# Stepwise mutation of a minibinder against an ASCH domain-containing protein

The target is an ASCH domain-containing protein from Bacillales.

Target sequence: MEHKMRLYDKPFQLMLAGTKTVEIRLNDEKRQAVQNGDTIQFTNLENADQSFKVEVLERVQFDSFQELLKYYDNEEIGVPEDYQLSQKLAEIYQIYSQAEELEYGAVSFRVKRIE

Starting binder sequence: MSEEEKKFEESIKELQELAEKIEKKFGKEEAKKFPKFNLLRNFMELVKSGLISYENFGGKSYEELLNFIFGQSFGDPDIDEDDEEFEEFLKEIQ

Predicted complex (target, then binder):
């Protein structure tokens, strides 16, 4: 099944380059529909003319973003290598509330680009 | 207060002034429609709550803080459109 999502420019470029191989999201209803083997088309939120497709290799669900962030290296998820856990959580909580985290949980998608 | 701590506090004040300029230009309710404004507003709320402080963000310049706020590594905010007027305004006041 094919899904459509957007990325901010920075994670878009890192995933396009192959440095970022893991995408992180709130496990909301839209993300709950994504399964291993599905495709995702990512569009650059800051430049809608840019897009690429990936295949979902592995979906992993977590109760919290803290558990998810401890599971992955910074490079895999596309954050600066010097970011501490508190800085990563601060960035996430700019986007998702702790109430949403409690309701939905977090999810990761390991992906590879489809040429 | 160290020079680095003073710079951090000045940067937080500049971010608050940026938020106020955006609200003045667009109105409080319209400003909430812009993704970058929401990122800024949520960052400032985390500063108020203590999740973001000199202890974990000290040493970042104003420019580095802006890059942190707007250079998101995560997520797809639920937004319906990009707004060129907002982006042009943001460029003008920086």
């Amino acid at each position: 099944m094919e899904h459509k999502m957007r990325l901010y420019d920075k994670p878009f470029q890192l995933m396009l380059a192959g440095t970022k191989t893991v995408e992180i999201r709130l496990n909301d209803e839209k993300r709950q529909a994504v399964q291993n083997g599905d495709t995702i088309q990512f569009t650059n939120l800051e430049n809608a003319d840019q897009s690429f497709k990936v295949e979902v290799l592995e979906r992993v669900q977590f109760d919290s973003f803290q558990e998810l962030l401890k599971y992955y290296d910074n490079e895999e998820i596309g954050v600066p290598e010097d970011y501490q856990l508190s800085q990563k959580l601060a960035e996430i909580y700019q986007i998702y509330s702790q109430a949403e985290e409690l309701e939905y949980g977090a999810v990761s998608f390991r992906v590879k680009r489809i040429e | 207060m160290s020079e680095e701590e003073k710079k951090f506090e000045e940067s937080i004040k500049e971010l608050q002034e940026l938020a106020e300029k955006i609200e003045k230009k667009f109105g409080k309710e319209e400003a909430k429609k812009f993704p970058k404004f929401n990122l800024l507003r949520n960052f400032m709320e985390l500063v108020k709550s203590g999740l973001i402080s000199y202890e974990n963000f000290g040493g970042k310049s104003y420019e580095e803080l802006l890059n942190f706020i707007f250079g998101q590594s995560f997520g797809d905010p639920d937004i319906d459109e990009d707004d060129e007027e907002f982006e042009e305004f943001l460029k003008e006041i920086q």

All structures and outcomes described here are computed predictions, and nothing about binding has been measured.

## Step 1: Binder Leu39

With histidine in place of Leu39, the design is inferior to the starting binder by the score. The leucine, in helix 3, rests against target Gln94 and makes a backbone hydrogen bond to it. The variant cannot be placed reliably on the target, so its contacts are unknown. The starting binder remains the parent, the best design so far.

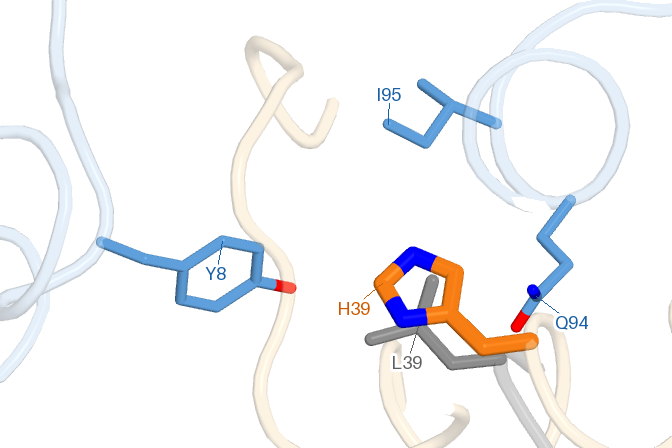
Histidine (orange) in place of binder Leu39 (gray), with target Tyr8, Gln94 and Ile95 in blue. Dashes in these pictures mark polar contacts in a single prediction; the description keeps to bonds found in a majority of the models.

## Step 2: Binder Ser73

Aspartate in place of Ser73 leaves the score about level. This loop serine hydrogen-bonds to target Glu91 through both side chain and backbone. Aspartate keeps the backbone bond, meets target Val79 and forms a salt bridge with target Lys10, but it also brings a negative charge close to Glu91. Farther along, binder Asp76 loses its salt bridge with target Arg6. The gains and losses may cancel, and the mutation is not kept.

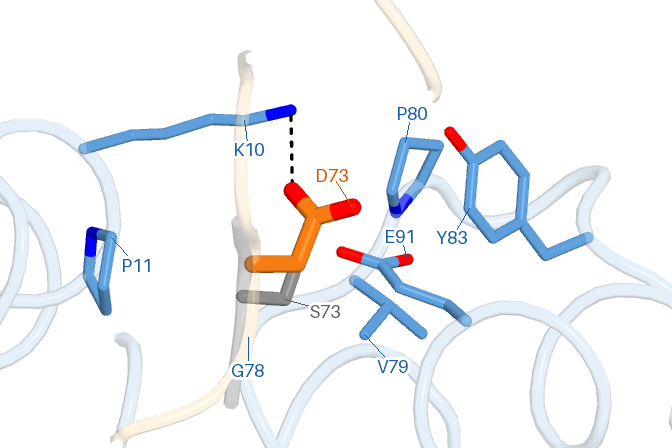
Aspartate in place of binder Ser73, with target Lys10, Val79 and Glu91 among the residues drawn.

## Step 3: Binder Asp76

Proline in place of Asp76 is superior by the score and is carried forward. The aspartate, in a loop, touches target Arg6 and pairs with its charge. Proline gives up the salt bridge but nestles against target Arg6, Leu7, Tyr8 and Leu45, while its backbone hydrogen-bonds to target Arg25. Binder Asp78 also comes to lie against target Lys30. A rigid, nonpolar ring probably suits this partly hydrophobic patch and helps set the course of the loop.

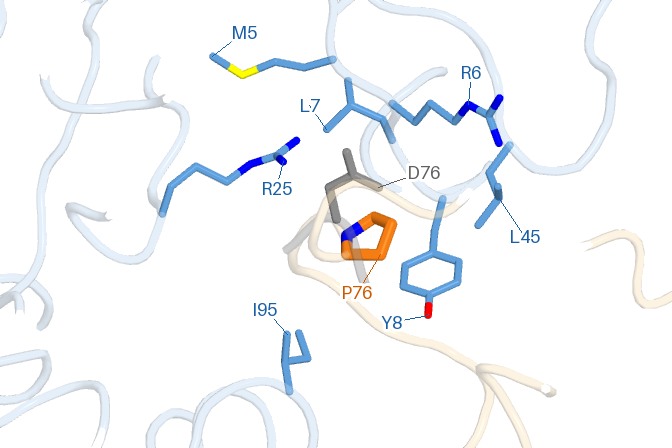
Proline in place of binder Asp76, shown with target Arg6, Leu7, Tyr8, Arg25 and Leu45.

## Step 4: Binder Ile79

Putting glutamate in place of Ile79 makes little difference to the score, so the parent stands. The isoleucine, a loop residue, hydrogen-bonds to target Arg6 through its backbone. Glutamate only grazes that arginine and forms no salt bridge, despite their opposite charges.

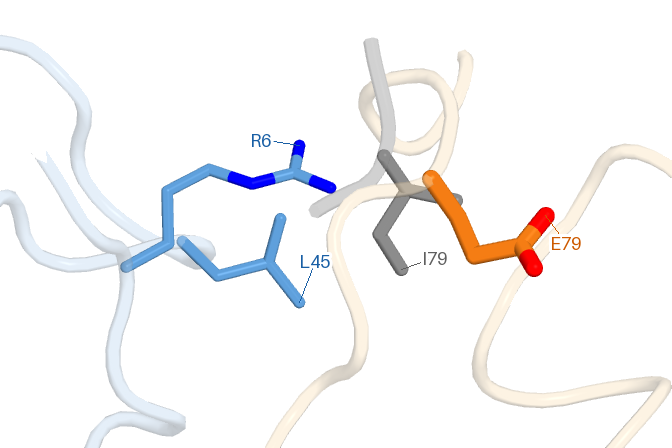
Glutamate in place of binder Ile79, with target Arg6 and Leu45.

## Step 5: Binder Glu87

By the score, aspartate in place of Glu87 is superior, and it joins Pro76 in the parent. The position lies in helix 5, where neither residue makes lasting contact with the target. The mutation keeps the charge and shortens the side chain by one carbon; the contacts do not explain the gain.

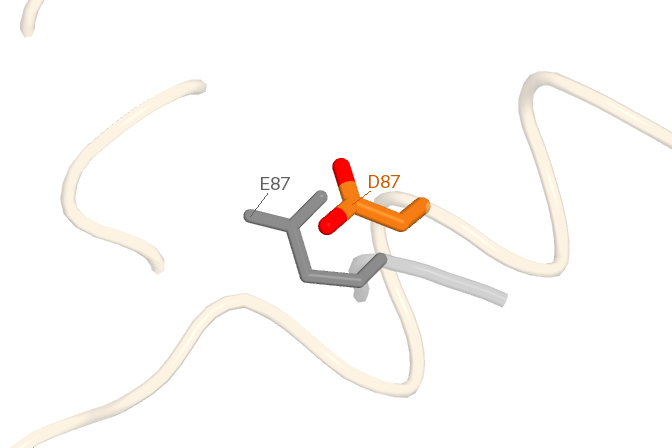
Aspartate in place of binder Glu87, with no target residue near enough to draw.

## Step 6: Binder Leu39

Asparagine in place of Leu39 is far inferior by the score and is dropped. Where leucine sits against target Gln94 and makes a backbone hydrogen bond, asparagine merely brushes target Tyr8, Gln94 and Ile95. Other contacts go too: binder Phe68 leaves target Gln87, binder Gln72 leaves target Ile95, and binder Ile69 loses its backbone bond to Gln94. Together with the histidine result, this suggests that a nonpolar side chain here helps seat the surrounding interface.

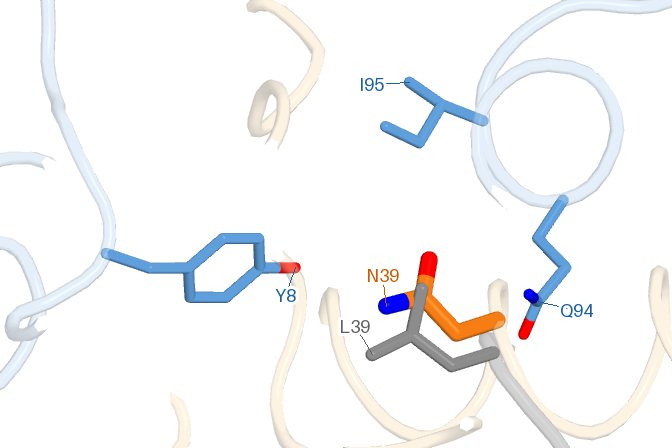
Asparagine in place of binder Leu39, alongside target Tyr8, Gln94 and Ile95.

## Step 7: Binder Pro35

The design with threonine in place of Pro35 is far inferior to the parent by the score. Proline, in helix 3, hardly reaches target Tyr8, whereas threonine lies against it, so the contacts offer no clear reason for the drop. Proline's constraint on the backbone may matter to the binder's own shape, and it stays.

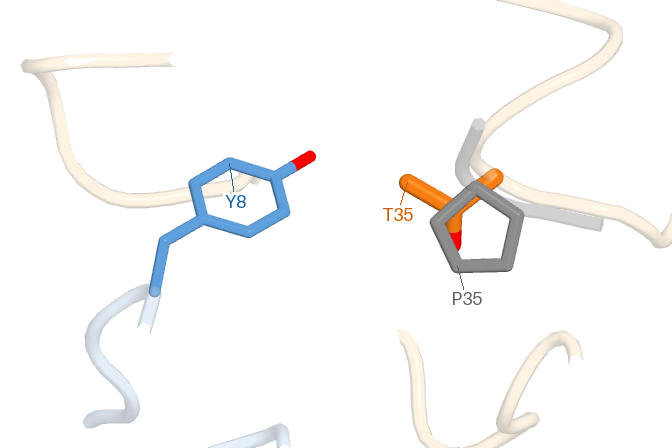
Threonine in place of binder Pro35, with target Tyr8.

## Step 8: Binder Leu46

Isoleucine in place of Leu46 is inferior by the score and is set aside. From helix 3, leucine covers Ala90 and Tyr93 on a target helix. Isoleucine keeps both contacts and adds target Gln94. Since no contact is lost, the cost may come from its branching next to the backbone, which helices accommodate less readily.

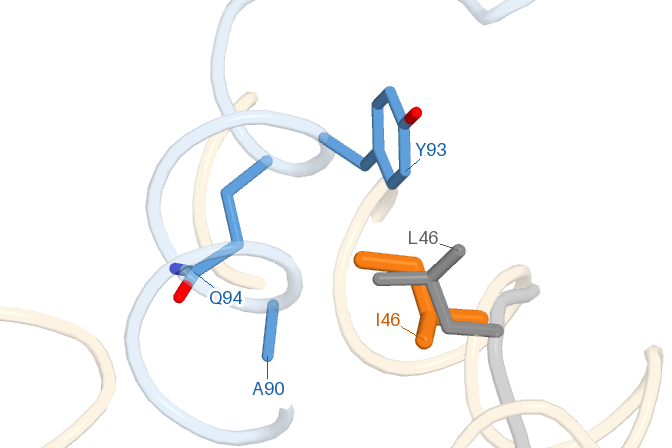
Isoleucine in place of binder Leu46, with target Ala90, Tyr93 and Gln94.

## Step 9: Binder Leu46

Valine in place of Leu46 is also inferior by the score, and the parent keeps its leucine. Valine still meets target Ala90 and Tyr93. Nearby, binder Leu51 gains contact with target Leu89, while binder Phe57 parts from Ala90. Valine and isoleucine both branch at the beta carbon, which suggests that leucine's shape matters here as well as its hydrophobicity.

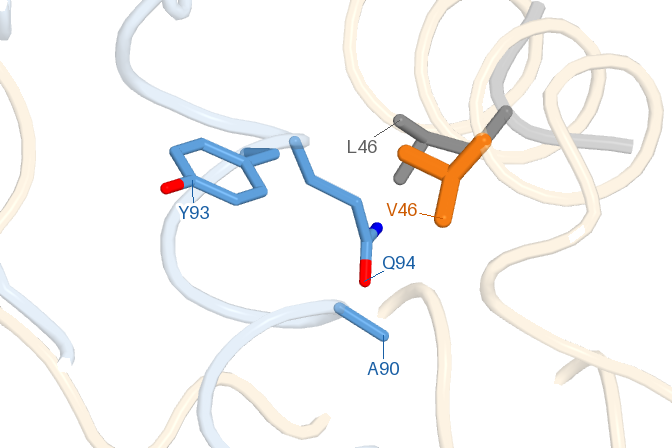
Valine in place of binder Leu46, shown with target Ala90, Tyr93 and Gln94.

## Step 10: Binder Pro76

Aspartate in place of Pro76, a return to the starting residue, is inferior by the score. Proline's close fit to target Arg6, Leu7, Tyr8 and Leu45 and its backbone bond to target Arg25 give way to glancing contacts at most. Binder Pro77 also loses touch with target Ile95, and binder Asp78 loses its salt bridge with target Lys30. This supports the idea that proline organizes the loop around it, and it is retained.

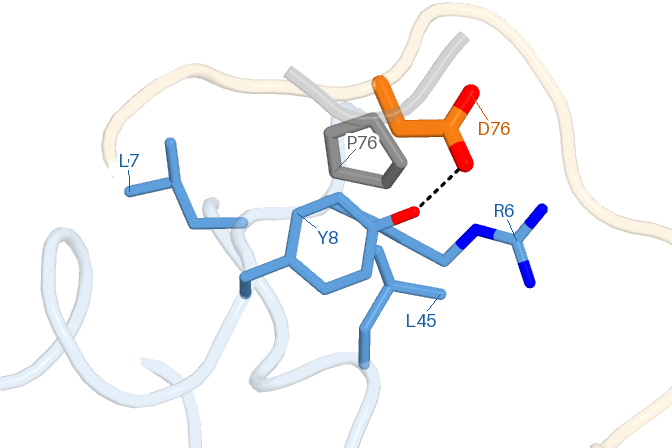
Aspartate in place of binder Pro76, with target Arg6, Leu7, Tyr8 and Leu45.

## Step 11: Binder Asn38

With glutamine in place of Asn38, the score is essentially unchanged. At this helix 3 position, either amide only skims target Gln94. The extra length adds no real contact, and the parent stays as it is.

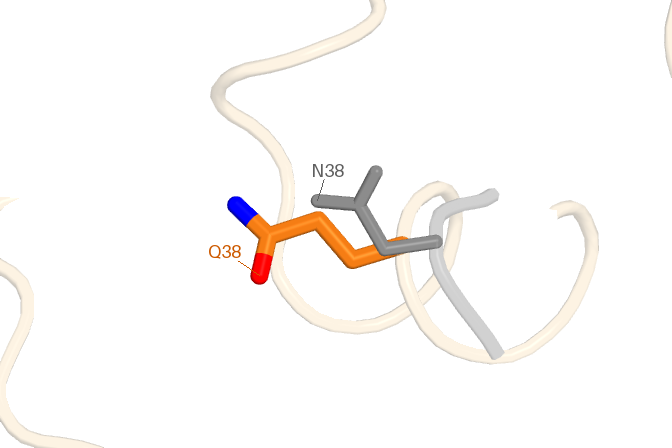
Glutamine in place of binder Asn38, with no target residue close enough to appear.

## Step 12: Binder Asp78

Tyrosine in place of Asp78 gives a design that is far inferior by the score. Although this loop aspartate lies near the like charge of target Asp28, it rests against target Lys30 and forms salt bridges with both Lys30 and Arg31. The neutral tyrosine finds no stable contact with the target. Losing the charge pairing is the likely cause, and the mutation is discarded.

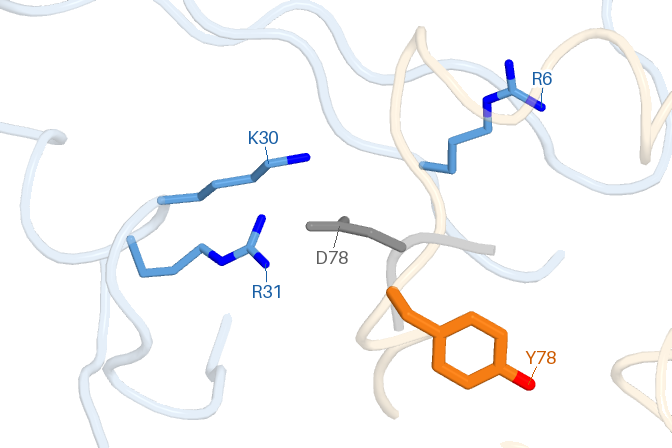
Tyrosine in place of binder Asp78, with target Arg6, Lys30 and Arg31.

## Step 13: Binder Ile79

Leucine in place of Ile79 scores on a par with the parent and is not adopted. The backbone hydrogen bond to target Arg6 persists, and binder Gly71 gains one to target Lys10. With glutamate and leucine both tolerated, the side chain here seems to matter little.

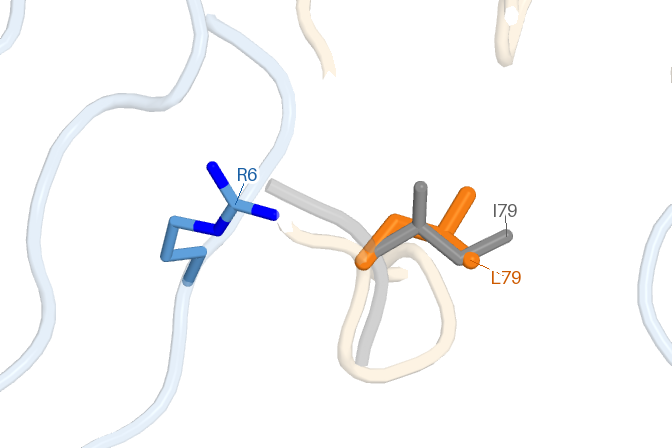
Leucine in place of binder Ile79, shown with target Arg6.

## Step 14: Binder Gln72

By the score, tyrosine in place of Gln72 is far inferior, and the parent is unchanged. The loop glutamine lies against target Tyr8 and Ile95 and hydrogen-bonds to target Gln94. Tyrosine keeps the first two contacts and adds target Glu91, while binder Phe74 reaches target Lys88. The hydrogen bond disappears, however, and the added contacts apparently cannot make up for it.

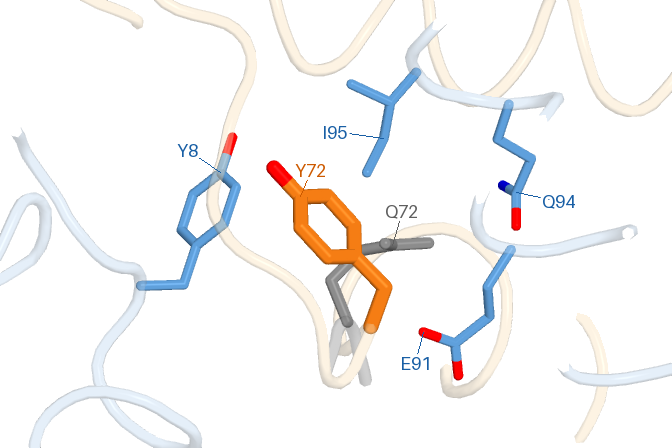
Tyrosine in place of binder Gln72, with target Tyr8, Glu91, Gln94 and Ile95.

## Step 15: Binder Gly75

Tyrosine in place of Gly75 is inferior by a wide margin in the score and is not kept. The loop glycine lies just within reach of target Arg6, Leu7, Tyr8, Glu23, Arg25 and Ile95. Tyrosine settles against Arg6, and binder Pro77 meets target Tyr96, but binder Pro76 loses its contacts with Arg6 and Leu7 and its backbone bond to Arg25. There is probably too little room for a ring without displacing the loop.

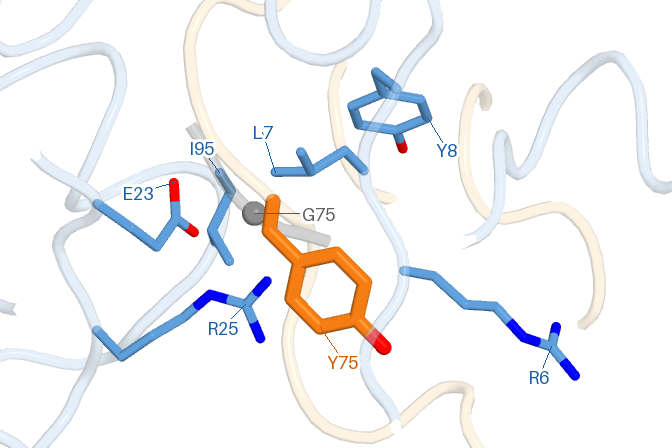
Tyrosine in place of binder Gly75, with target Arg6, Leu7, Tyr8, Glu23, Arg25 and Ile95.

## Step 16: Binder Ile69

With tyrosine in place of Ile69, the design is far inferior by the score, so isoleucine stays. This helix 4 residue makes a backbone hydrogen bond to target Gln94. The variant yields no trustworthy arrangement of the complex, so contacts cannot explain the result, though the larger ring might disturb the binder's own packing.

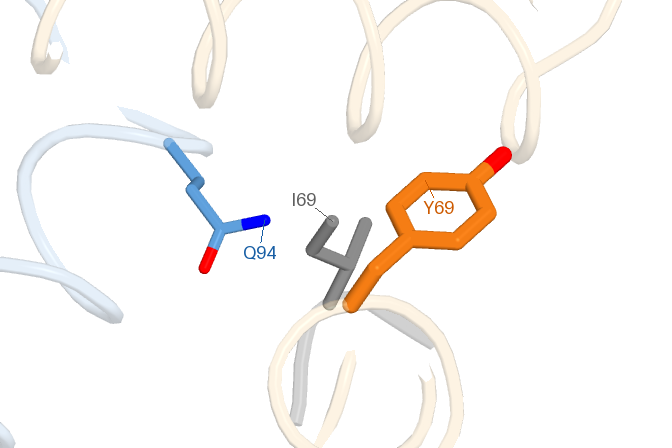
Tyrosine in place of binder Ile69, with the variant overlaid on the parent's pose and target Gln94 drawn.

## Step 17: Binder Pro76

Leucine in place of Pro76 is inferior to the parent by the score and is dropped. It preserves the contacts with target Tyr8 and Leu45 and the backbone bond to target Arg25, and binder Leu39 now meets Tyr8. It lacks proline's contacts with target Arg6 and Leu7. Since both leucine and aspartate fall short, proline's compact ring seems to offer something that hydrophobicity alone does not.

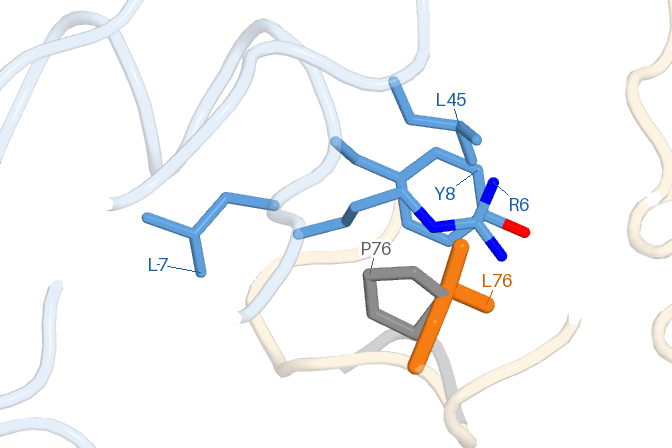
Leucine in place of binder Pro76, alongside target Arg6, Leu7, Tyr8 and Leu45.

## Step 18: Binder Gln72

Phenylalanine in place of Gln72 is far inferior by the score, and glutamine remains. The ring keeps glutamine's contacts with target Tyr8 and Ile95 and also lies against target Glu91 and Gln94, but it cannot reproduce the hydrogen bond to Gln94. Both aromatic mutations lose that bond, pointing to a need for the amide, a slimmer side chain, or both.

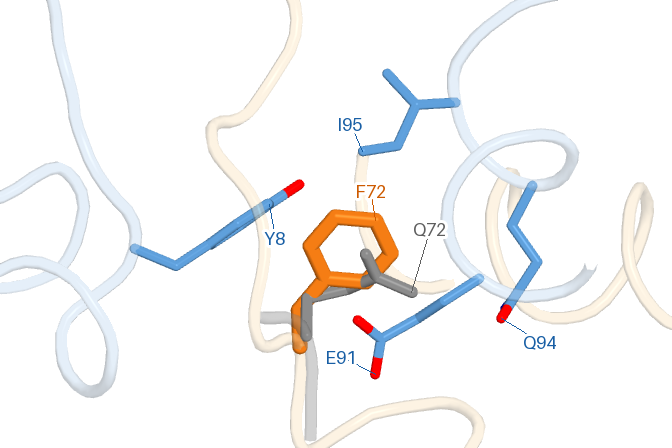
Phenylalanine in place of binder Gln72, with target Tyr8, Glu91, Gln94 and Ile95.

## Step 19: Binder Ile52

Valine in place of Ile52 is superior by the score and is kept. The loop isoleucine rests on target Ala90, which the shorter valine scarcely reaches. Binder Asn56 gains a backbone hydrogen bond to target Gln87, while binder Gln72 loses contact with target Ile95. The smaller side chain may let its loop settle more favorably against the target helix.

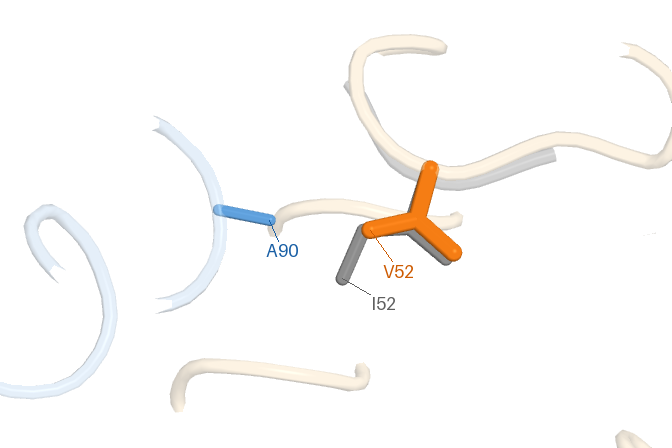
Valine in place of binder Ile52, with target Ala90.

## The final design

The best design carries proline in place of Asp76, aspartate in place of Glu87 and valine in place of Ile52. It is far superior to the starting binder by the score, and its interface is predicted with confidence.

Final binder sequence: MSEEEKKFEESIKELQELAEKIEKKFGKEEAKKFPKFNLLRNFMELVKSGLVSYENFGGKSYEELLNFIFGQSFGPPDIDEDDEEFDEFLKEIQ

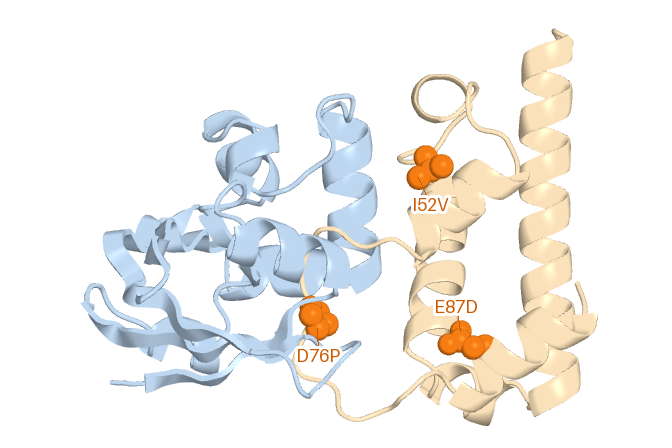
The whole final complex, with the target in pale blue, the binder in pale orange and the side chains that differ from the start as orange spheres.

## What this target wants from a binder

Along the target helix bearing Ala90, Tyr93 and Gln94, the predictions favor well-fitted nonpolar side chains: leucine at binder positions 39 and 46, and valine over isoleucine at 52. Binder Phe43, Leu51, Phe57 and Phe68 complete this face but are untested. Target Gln94 is a hub for hydrogen bonds from binder Leu39, Asn42, Ile69 and Gln72, and glutamine is strongly preferred to an aromatic ring at 72.

In the binder loop that follows, the predictions favor a small glycine at 75, a rigid proline at 76 and a negative charge at 78, facing target Lys30 and Arg31. Binder Ser73 hydrogen-bonds to target Lys10 and Glu91, and the untested binder Phe74 sits among hydrophobic target residues Ile24, Ile77, Val79 and Ile92. Away from the interface, aspartate is favored at binder position 87 for reasons that remain unclear, while positions 38 and 79 tolerate the mutations tried.

In the binder, the predictions argue against polar residues at 39, beta-branched residues at 46, replacing Pro35 or Pro76, and aromatic rings at 69, 72, 75 or 78. They tend to favor shape, hydrogen bonding and matched charge over simply touching more of the target.